Client: Which surface of the target does the binder cover?

Consultant: It covers an acidic helix, with several nonpolar side chains among the charges, and the edge of a neighbouring strand. The target is an IS200/IS605 family transposase from a Chloroflexota bacterium, possibly just one domain of it.

Client: Here is the target sequence: MGNERVYGHVTFHPYQRSEALWEEVEDYFYELAADVATRLGFEIIEMVAMPDHVHLLLCMPPWLKVVDVIGQIKGYSARRILQGYPELRGDMKSPGFWAAGYHFVRHTEASLPKVLRYIETQKARGGLE

And here is the starting design, a 63-residue minibinder: RNFTRRERRARREGLRRAIRLFQRLARDGGSDEEFLAILAFLRDAGFTIVYDAFLRAFRASRQ

Computed backbone of the complex, before any changes:
């Protein structure tokens, strides 16, 4: 139990579910997420960004807390995205790039193929818009 | 700096694949040549943030 890796599917979206993750921002997000993964020592099994939300399938060692991992991904990426693409700040009422919170579902290694197929299906539907 | 939609899609697919492969090689073991090929792709494609991150991880594994 304590030595087993934690698998999970997380989703979150930009403030007000805006479509802020267009092409160049999407690539930038992937780089930033990978940077966090190397620094904290977790693995991104899959990631897909739609214009208005992201899917991440993560594998992390049991000593990393989910809230800390997601907080670092969101906090670091928000800061760097707004530095690189300041036009995405929007009006003065925005508290940041991401909406507060996230949705996280824990999985087992056995359930990963089904989750991967689900995420791939979401990308296909979202990529047409 | 202007890429076409097709070029952007190809770059994005290559980026995601490079990230997954690097992580797999780091977990399971890989040759220096394999790691350096991924790093060269990331550098040449202009993905400097992940390039720097992966280069640091690669160098640390050699110490």
């Amino acid at each position: 139990m304590g030595n087993e890796r934690v698998y999970g599917h997380v989703t979150f979206h930009p403030y007000q579910r805006s479509e802020a993750l267009w092409e160049e921002v999407e690539d930038y997000f992937y780089e930033l997420a990978a940077d966090v993964a190397t620094r904290l020592g977790f693995e991104i099994i899959e990631m897909v960004a739609m214009p208005d939300h992201v899917h991440l399938l993560l594998c992390m060692p049991p000593w990393l807390k989910v809230v800390d991992v997601i907080g670092q991904i969101k906090g670091y990426s928000a800061r760097r995205i707004l530095q690189g693409y300041p036009e995405l700040r929007g009006d003065m009422k925005s508290p940041g790039f991401w909406a507060a919170g996230y949705h996280f579902v824990r999985h087992t290694e056995a359930s990963l193929p089904k989750v991967l197929r689900y995420i791939e299906t979401q990308k296909a539907r979202g990529g047409l818009e | 700096r202007n890429f076409t939609r097709r070029e952007r899609r190809a770059r994005r697919e290559g980026l995601r694949r490079a990230i997954r492969l690097f992580q797999r090689l780091a977990r399971d073991g890989g040759s220096d040549e394999e790691f350096l090929a991924i790093l060269a792709f990331l550098r040449d494609a202009g993905f400097t943030i992940v390039y720097d991150a992966f280069l640091r991880a690669f160098r640390a594994s050699r110490q």

Consultant: All the structures and binding effects I describe are computed, not measured, so they may be mistaken. Each design is compared with the parent sequence, meaning the best one up to that point.

Client: What happens on changing the binder's phenylalanine 47 to isoleucine?

Consultant: That design scores far below the parent sequence. Either side chain rests against the target's Glu31 from a binder loop, but the surroundings rearrange. The binder's Thr48 loses its backbone hydrogen bond to Glu31, while its Leu15 and Ile19 lose contact with the target's Asp27 and Met47, respectively. New contacts, from binder Arg11 to Glu31 and binder Ile49 to target Asp35, do not compensate. The flat ring may help seat the loop.

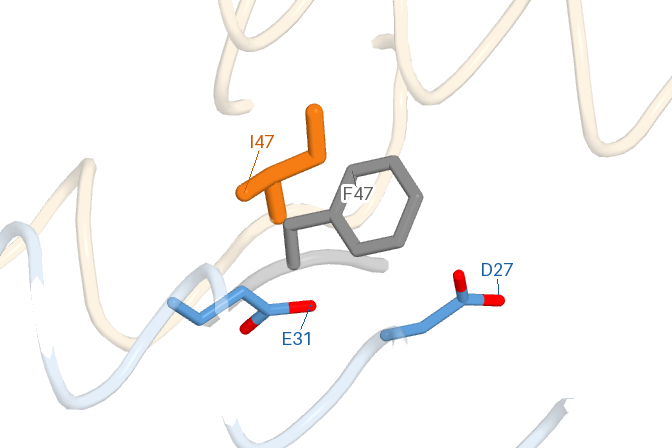
Phenylalanine 47 to isoleucine is shown near target Asp27 and Glu31, with the old side chain gray, the new one orange and target residues blue. Throughout, dashed lines are the polar contacts of just the one model drawn; a bond that most other predictions lack is treated as absent in the text.

Client: And isoleucine 19 to alanine, in the binder's first helix?

Consultant: By the score it is far inferior. Ile19 lies against the target's Tyr30, Ala34 and Met47, and with alanine the binder has no reliable predicted placement. A methyl group is probably too small to fill that nonpolar patch.

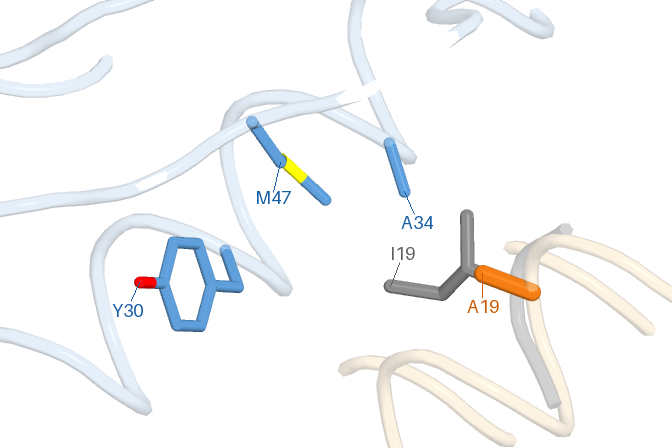
Isoleucine 19 to alanine is overlaid on the parent's pose beside target Tyr30, Ala34 and Met47.

Client: How does alanine 53 to lysine fare in the third helix?

Consultant: It scores far below the parent sequence. Ala53 sits against the target's Asp35, so a positive charge might look attractive, yet the model cannot place this variant with confidence. I infer that the helices approach too closely here for a long side chain.

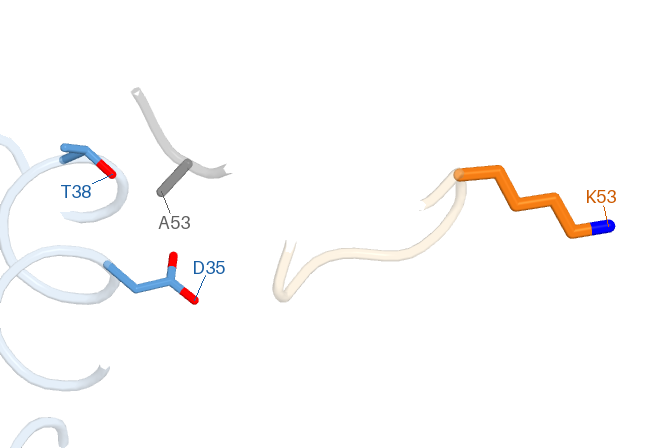
Alanine 53 to lysine is superimposed on the parent's pose near target Asp35 and Thr38.

Client: What about arginine 16 to lysine, in the first helix?

Consultant: This design scores above the parent sequence and takes over that role. Like arginine, lysine touches the target's Tyr30, forms a salt bridge with Glu46 and donates a hydrogen bond to the backbone of Met47. It also lies snugly against Met47, perhaps because its smaller tip suits the strand edge. The gain comes even though binder Arg12 and Leu15 lose contact with target Asp27, and binder Ile19 with Tyr30.

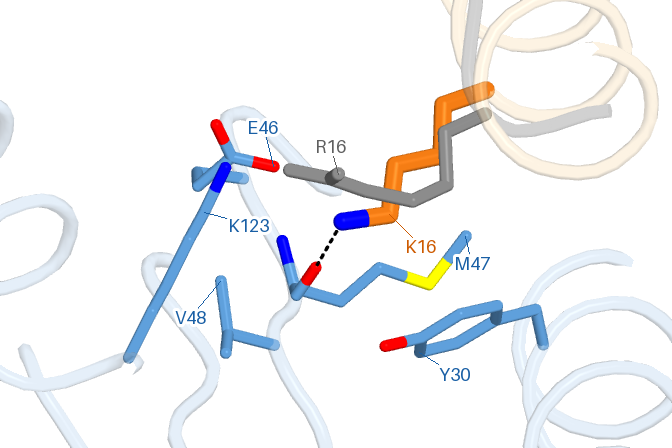
Arginine 16 to lysine appears among target Tyr30, Glu46, Met47, Val48 and Lys123.

Client: With Lys16 in place, what does arginine 8 to glutamate do?

Consultant: The result is far inferior by the score. From the first helix, the binder's Arg8 forms salt bridges with the target's Glu23, Glu24 and Asp27. Glutamate instead puts a negative charge close to Glu23, and the binder shifts position. Trading attraction for repulsion is the likely cause.

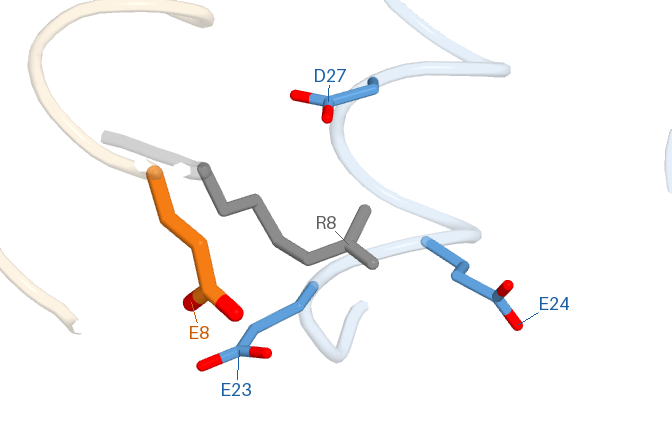
Arginine 8 to glutamate is shown facing target Glu23, Glu24 and Asp27.

Client: And arginine 1 to lysine, at the binder's tip?

Consultant: It scores about level with the parent sequence, which stays in place. Arg1 makes a salt bridge with the target's Glu24, whereas lysine finds no lasting partner. An exposed pairing at a probably mobile chain end seems to contribute little.

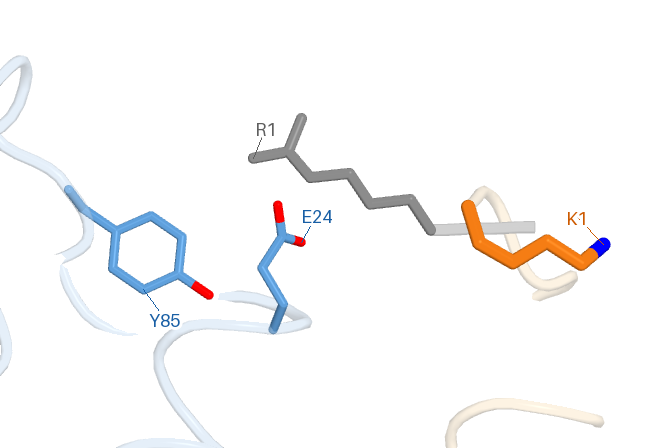
Arginine 1 to lysine is drawn with target Glu24 and Tyr85.

Client: What comes of threonine 48 to histidine, where the third helix begins?

Consultant: The score is essentially unchanged, and the change is not kept. Both residues hydrogen-bond to the target's Glu31 through their backbone, which needs no particular side chain. A salt bridge also appears between binder Arg20 and target Glu46, without evident benefit.

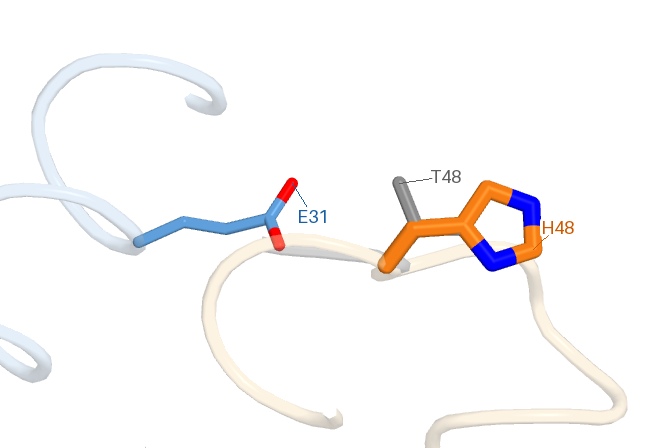
Threonine 48 to histidine is shown beside target Glu31.

Client: And threonine 48 to lysine?

Consultant: That design is on a par with the parent sequence, so threonine stays. The backbone bond to the target's Glu31 persists, and the added charge picks up no salt bridge. The main chain appears to do the work here.

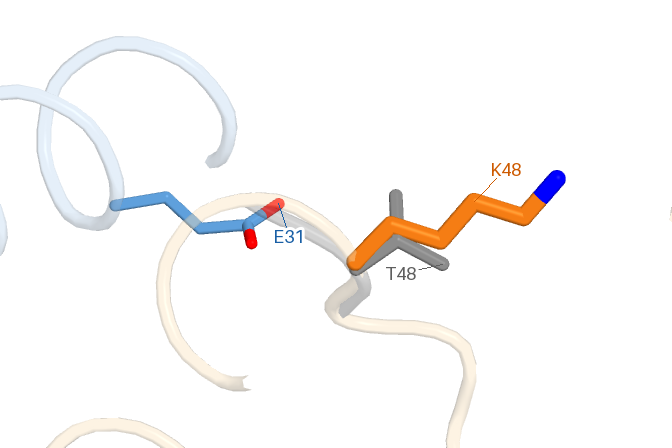
Threonine 48 to lysine is pictured with target Glu31.

Client: What is the effect of leucine 15 to lysine, in the first helix?

Consultant: The design falls far below the parent sequence in score. Leu15 rests against the target's Glu31, and with lysine no dependable binding arrangement emerges. Although that neighbour is acidic, the site may need a nonpolar group tucked between the helices, where burying a charge would be costly.

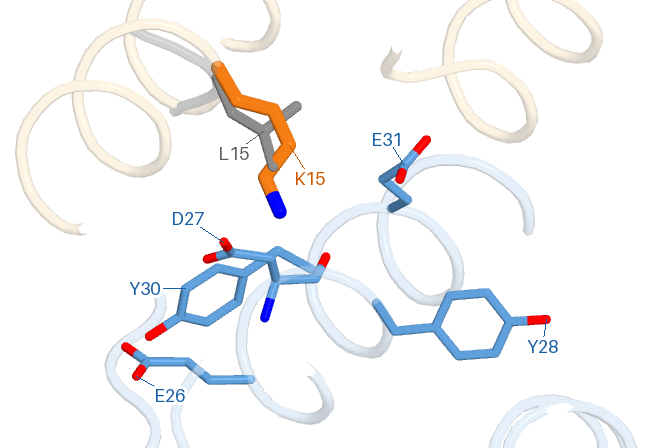
Leucine 15 to lysine is overlaid on the parent's pose near target Asp27, Tyr30 and Glu31.

Client: How about phenylalanine 54 to tyrosine, in the third helix?

Consultant: It is far inferior by the score. Phe54 covers the target's Ala34 and Thr38, and adding just a hydroxyl leaves the binder's position uncertain. That group may lack either room or a hydrogen-bonding partner.

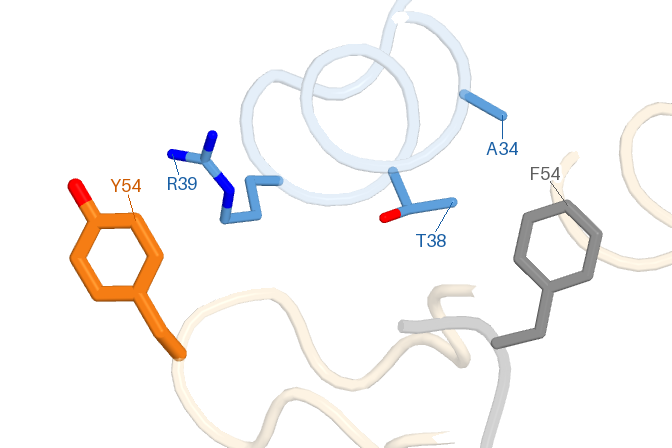
Phenylalanine 54 to tyrosine is set on the parent's pose by target Ala34, Thr38 and Arg39.

Client: What does isoleucine 49 to histidine give, in the same helix?

Consultant: It gives a design that is superior by the score and becomes the parent sequence. Histidine keeps isoleucine's contacts with the target's Tyr28, Glu31 and Leu32, including the backbone bond to Glu31. It also reaches Tyr76 and Asp35, forming a hydrogen bond with the latter. A ring that both packs and bonds seems to suit this partly polar site. Elsewhere, binder Arg5 gains a hydrogen bond to the backbone of target Glu129, and binder Arg12 a salt bridge with target Glu23.

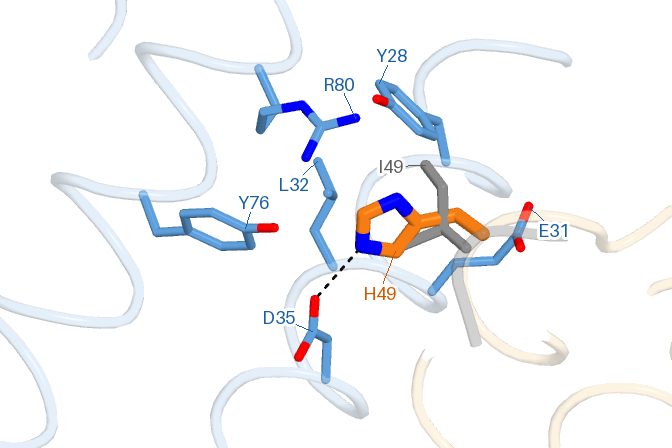
Isoleucine 49 to histidine is shown among target Tyr28, Glu31, Leu32, Asp35, Tyr76 and Arg80.

Client: Keeping Lys16 and His49, what about the neighbouring change, valine 50 to tyrosine?

Consultant: That scores far below the parent sequence. Val50 both touches the target's Glu31 and bonds to it through the backbone, while the tyrosine variant cannot be docked with any certainty. A bulky ring probably prevents the close approach this bond requires.

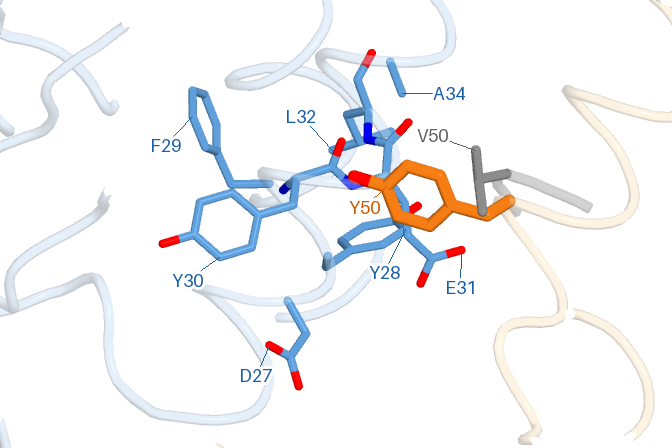
Valine 50 to tyrosine is superimposed on the parent's pose near target Tyr30, Glu31 and Ala34.

Client: And glutamate 13 to lysine, in the first helix?

Consultant: The two designs score about the same, so glutamate remains. Neither residue touches the target consistently, which may be why reversing the charge matters so little. Binder Arg12 loses its salt bridge with target Glu23 at no apparent cost.

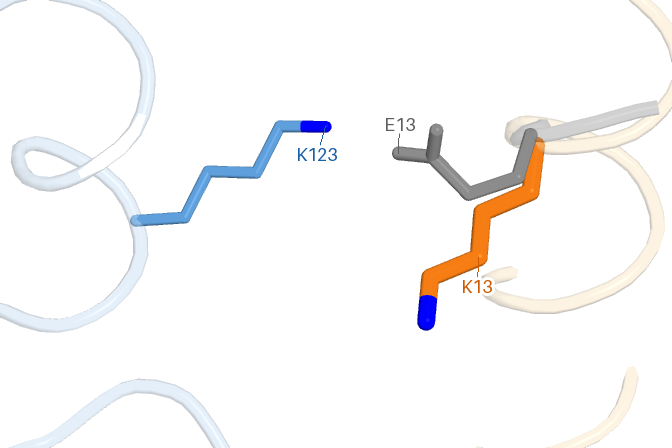
Glutamate 13 to lysine is drawn with target Lys123.

Client: What happens with leucine 15 to histidine?

Consultant: By the score, it is far inferior to the parent sequence. Leu15 now lies against both Tyr30 and Glu31 of the target, and histidine yields no trustworthy model of the complex. Like lysine, it brings polar atoms into what seems a snug nonpolar contact.

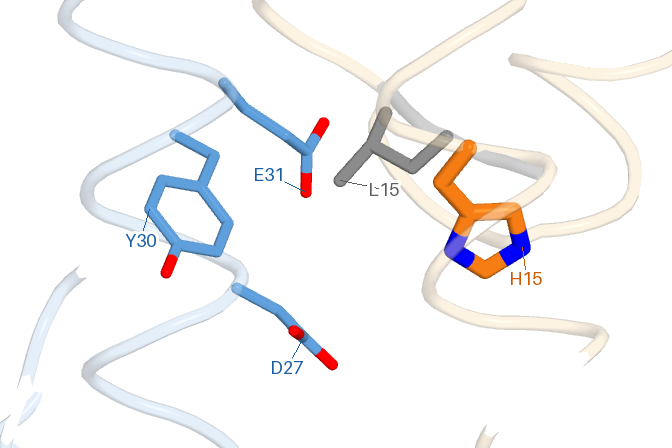
Leucine 15 to histidine is overlaid on the parent's pose beside target Asp27, Tyr30 and Glu31.

Client: How does the binder's arginine 5 to lysine compare?

Consultant: It scores much like the parent sequence and is not adopted. Arg5, early in the first helix, lies against the target's Glu129 and bonds to its backbone, whereas lysine only grazes it. This contact with the end of the target chain looks dispensable.

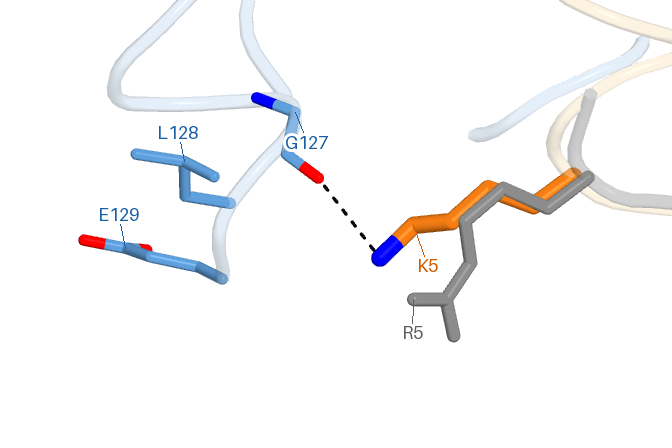
The binder's arginine 5 to lysine change is shown near target Gly127, Leu128 and Glu129.

Client: And leucine 15 to tyrosine?

Consultant: Its score lands far below that of the parent sequence. In place of leucine's fit against the target's Tyr30 and Glu31, there is no well-defined placement. Lysine, histidine and tyrosine all differ from leucine in shape and carry polar groups, so either feature could be responsible.

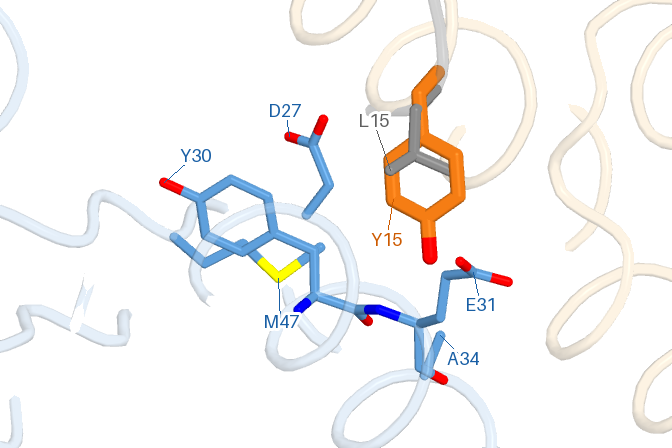
Leucine 15 to tyrosine is set on the parent's pose among target Asp27, Tyr30, Glu31, Ala34 and Met47.

Client: What about arginine 8 to lysine?

Consultant: The score hardly moves, and the parent sequence stands. Lysine keeps both the packing and the salt bridge with the target's Glu23, although binder Arg5 loses its bond to Glu129 and binder Arg12 its bridge to Glu23. Set beside the glutamate result, this suggests that position 8 needs positive charge more than arginine itself.

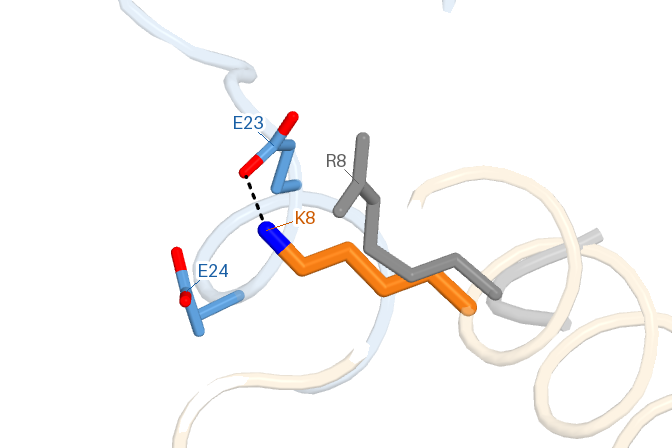
Arginine 8 to lysine is pictured facing target Glu23 and Glu24.

Client: Which design is best overall?

Consultant: The one combining arginine 16 to lysine with isoleucine 49 to histidine. It scores far above the starting design, and its interface is predicted with confidence. Its sequence is: RNFTRRERRARREGLKRAIRLFQRLARDGGSDEEFLAILAFLRDAGFTHVYDAFLRAFRASRQ

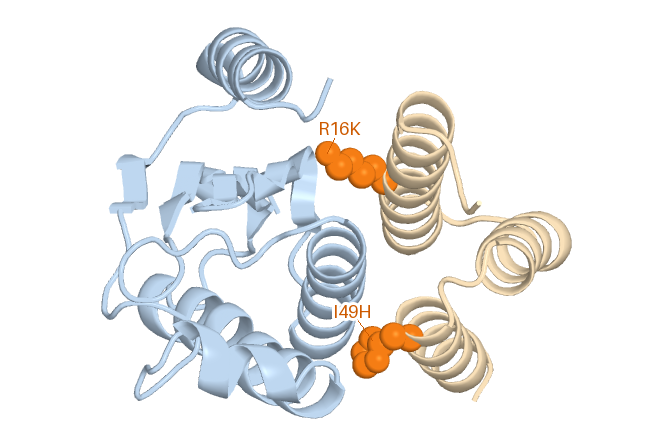
The whole final complex shows the target in pale blue and the binder in pale orange, with Lys16 and His49 as orange spheres.

Client: So what does this target want from a binder?

Consultant: The predictions favor a closely fitted core of binder Leu15, Ile19, Phe47 and Phe54 over the target's Tyr30, Glu31, Ala34 and Thr38. They favor compact residues at binder positions 50 and 53, with the backbone at the start of the third helix bonding to Glu31. At position 49, histidine is preferred to isoleucine, reaching the target's Asp35 and Tyr76.

Around that core, they favor a positive charge at binder position 8 for the target's Glu23, and lysine at 16 for Glu46 and Met47. Binder Arg12, Gln23 and Arg27 also make polar contacts, but no change tests them. Positions 1, 5, 13 and 48 tolerate the substitutions tried.

For predicted binding, avoid an acid at position 8, polar or aromatic replacements at 15, shrinking 19, losing the ring at 47, bulk at 50 or 53, and a hydroxyl on the ring at 54.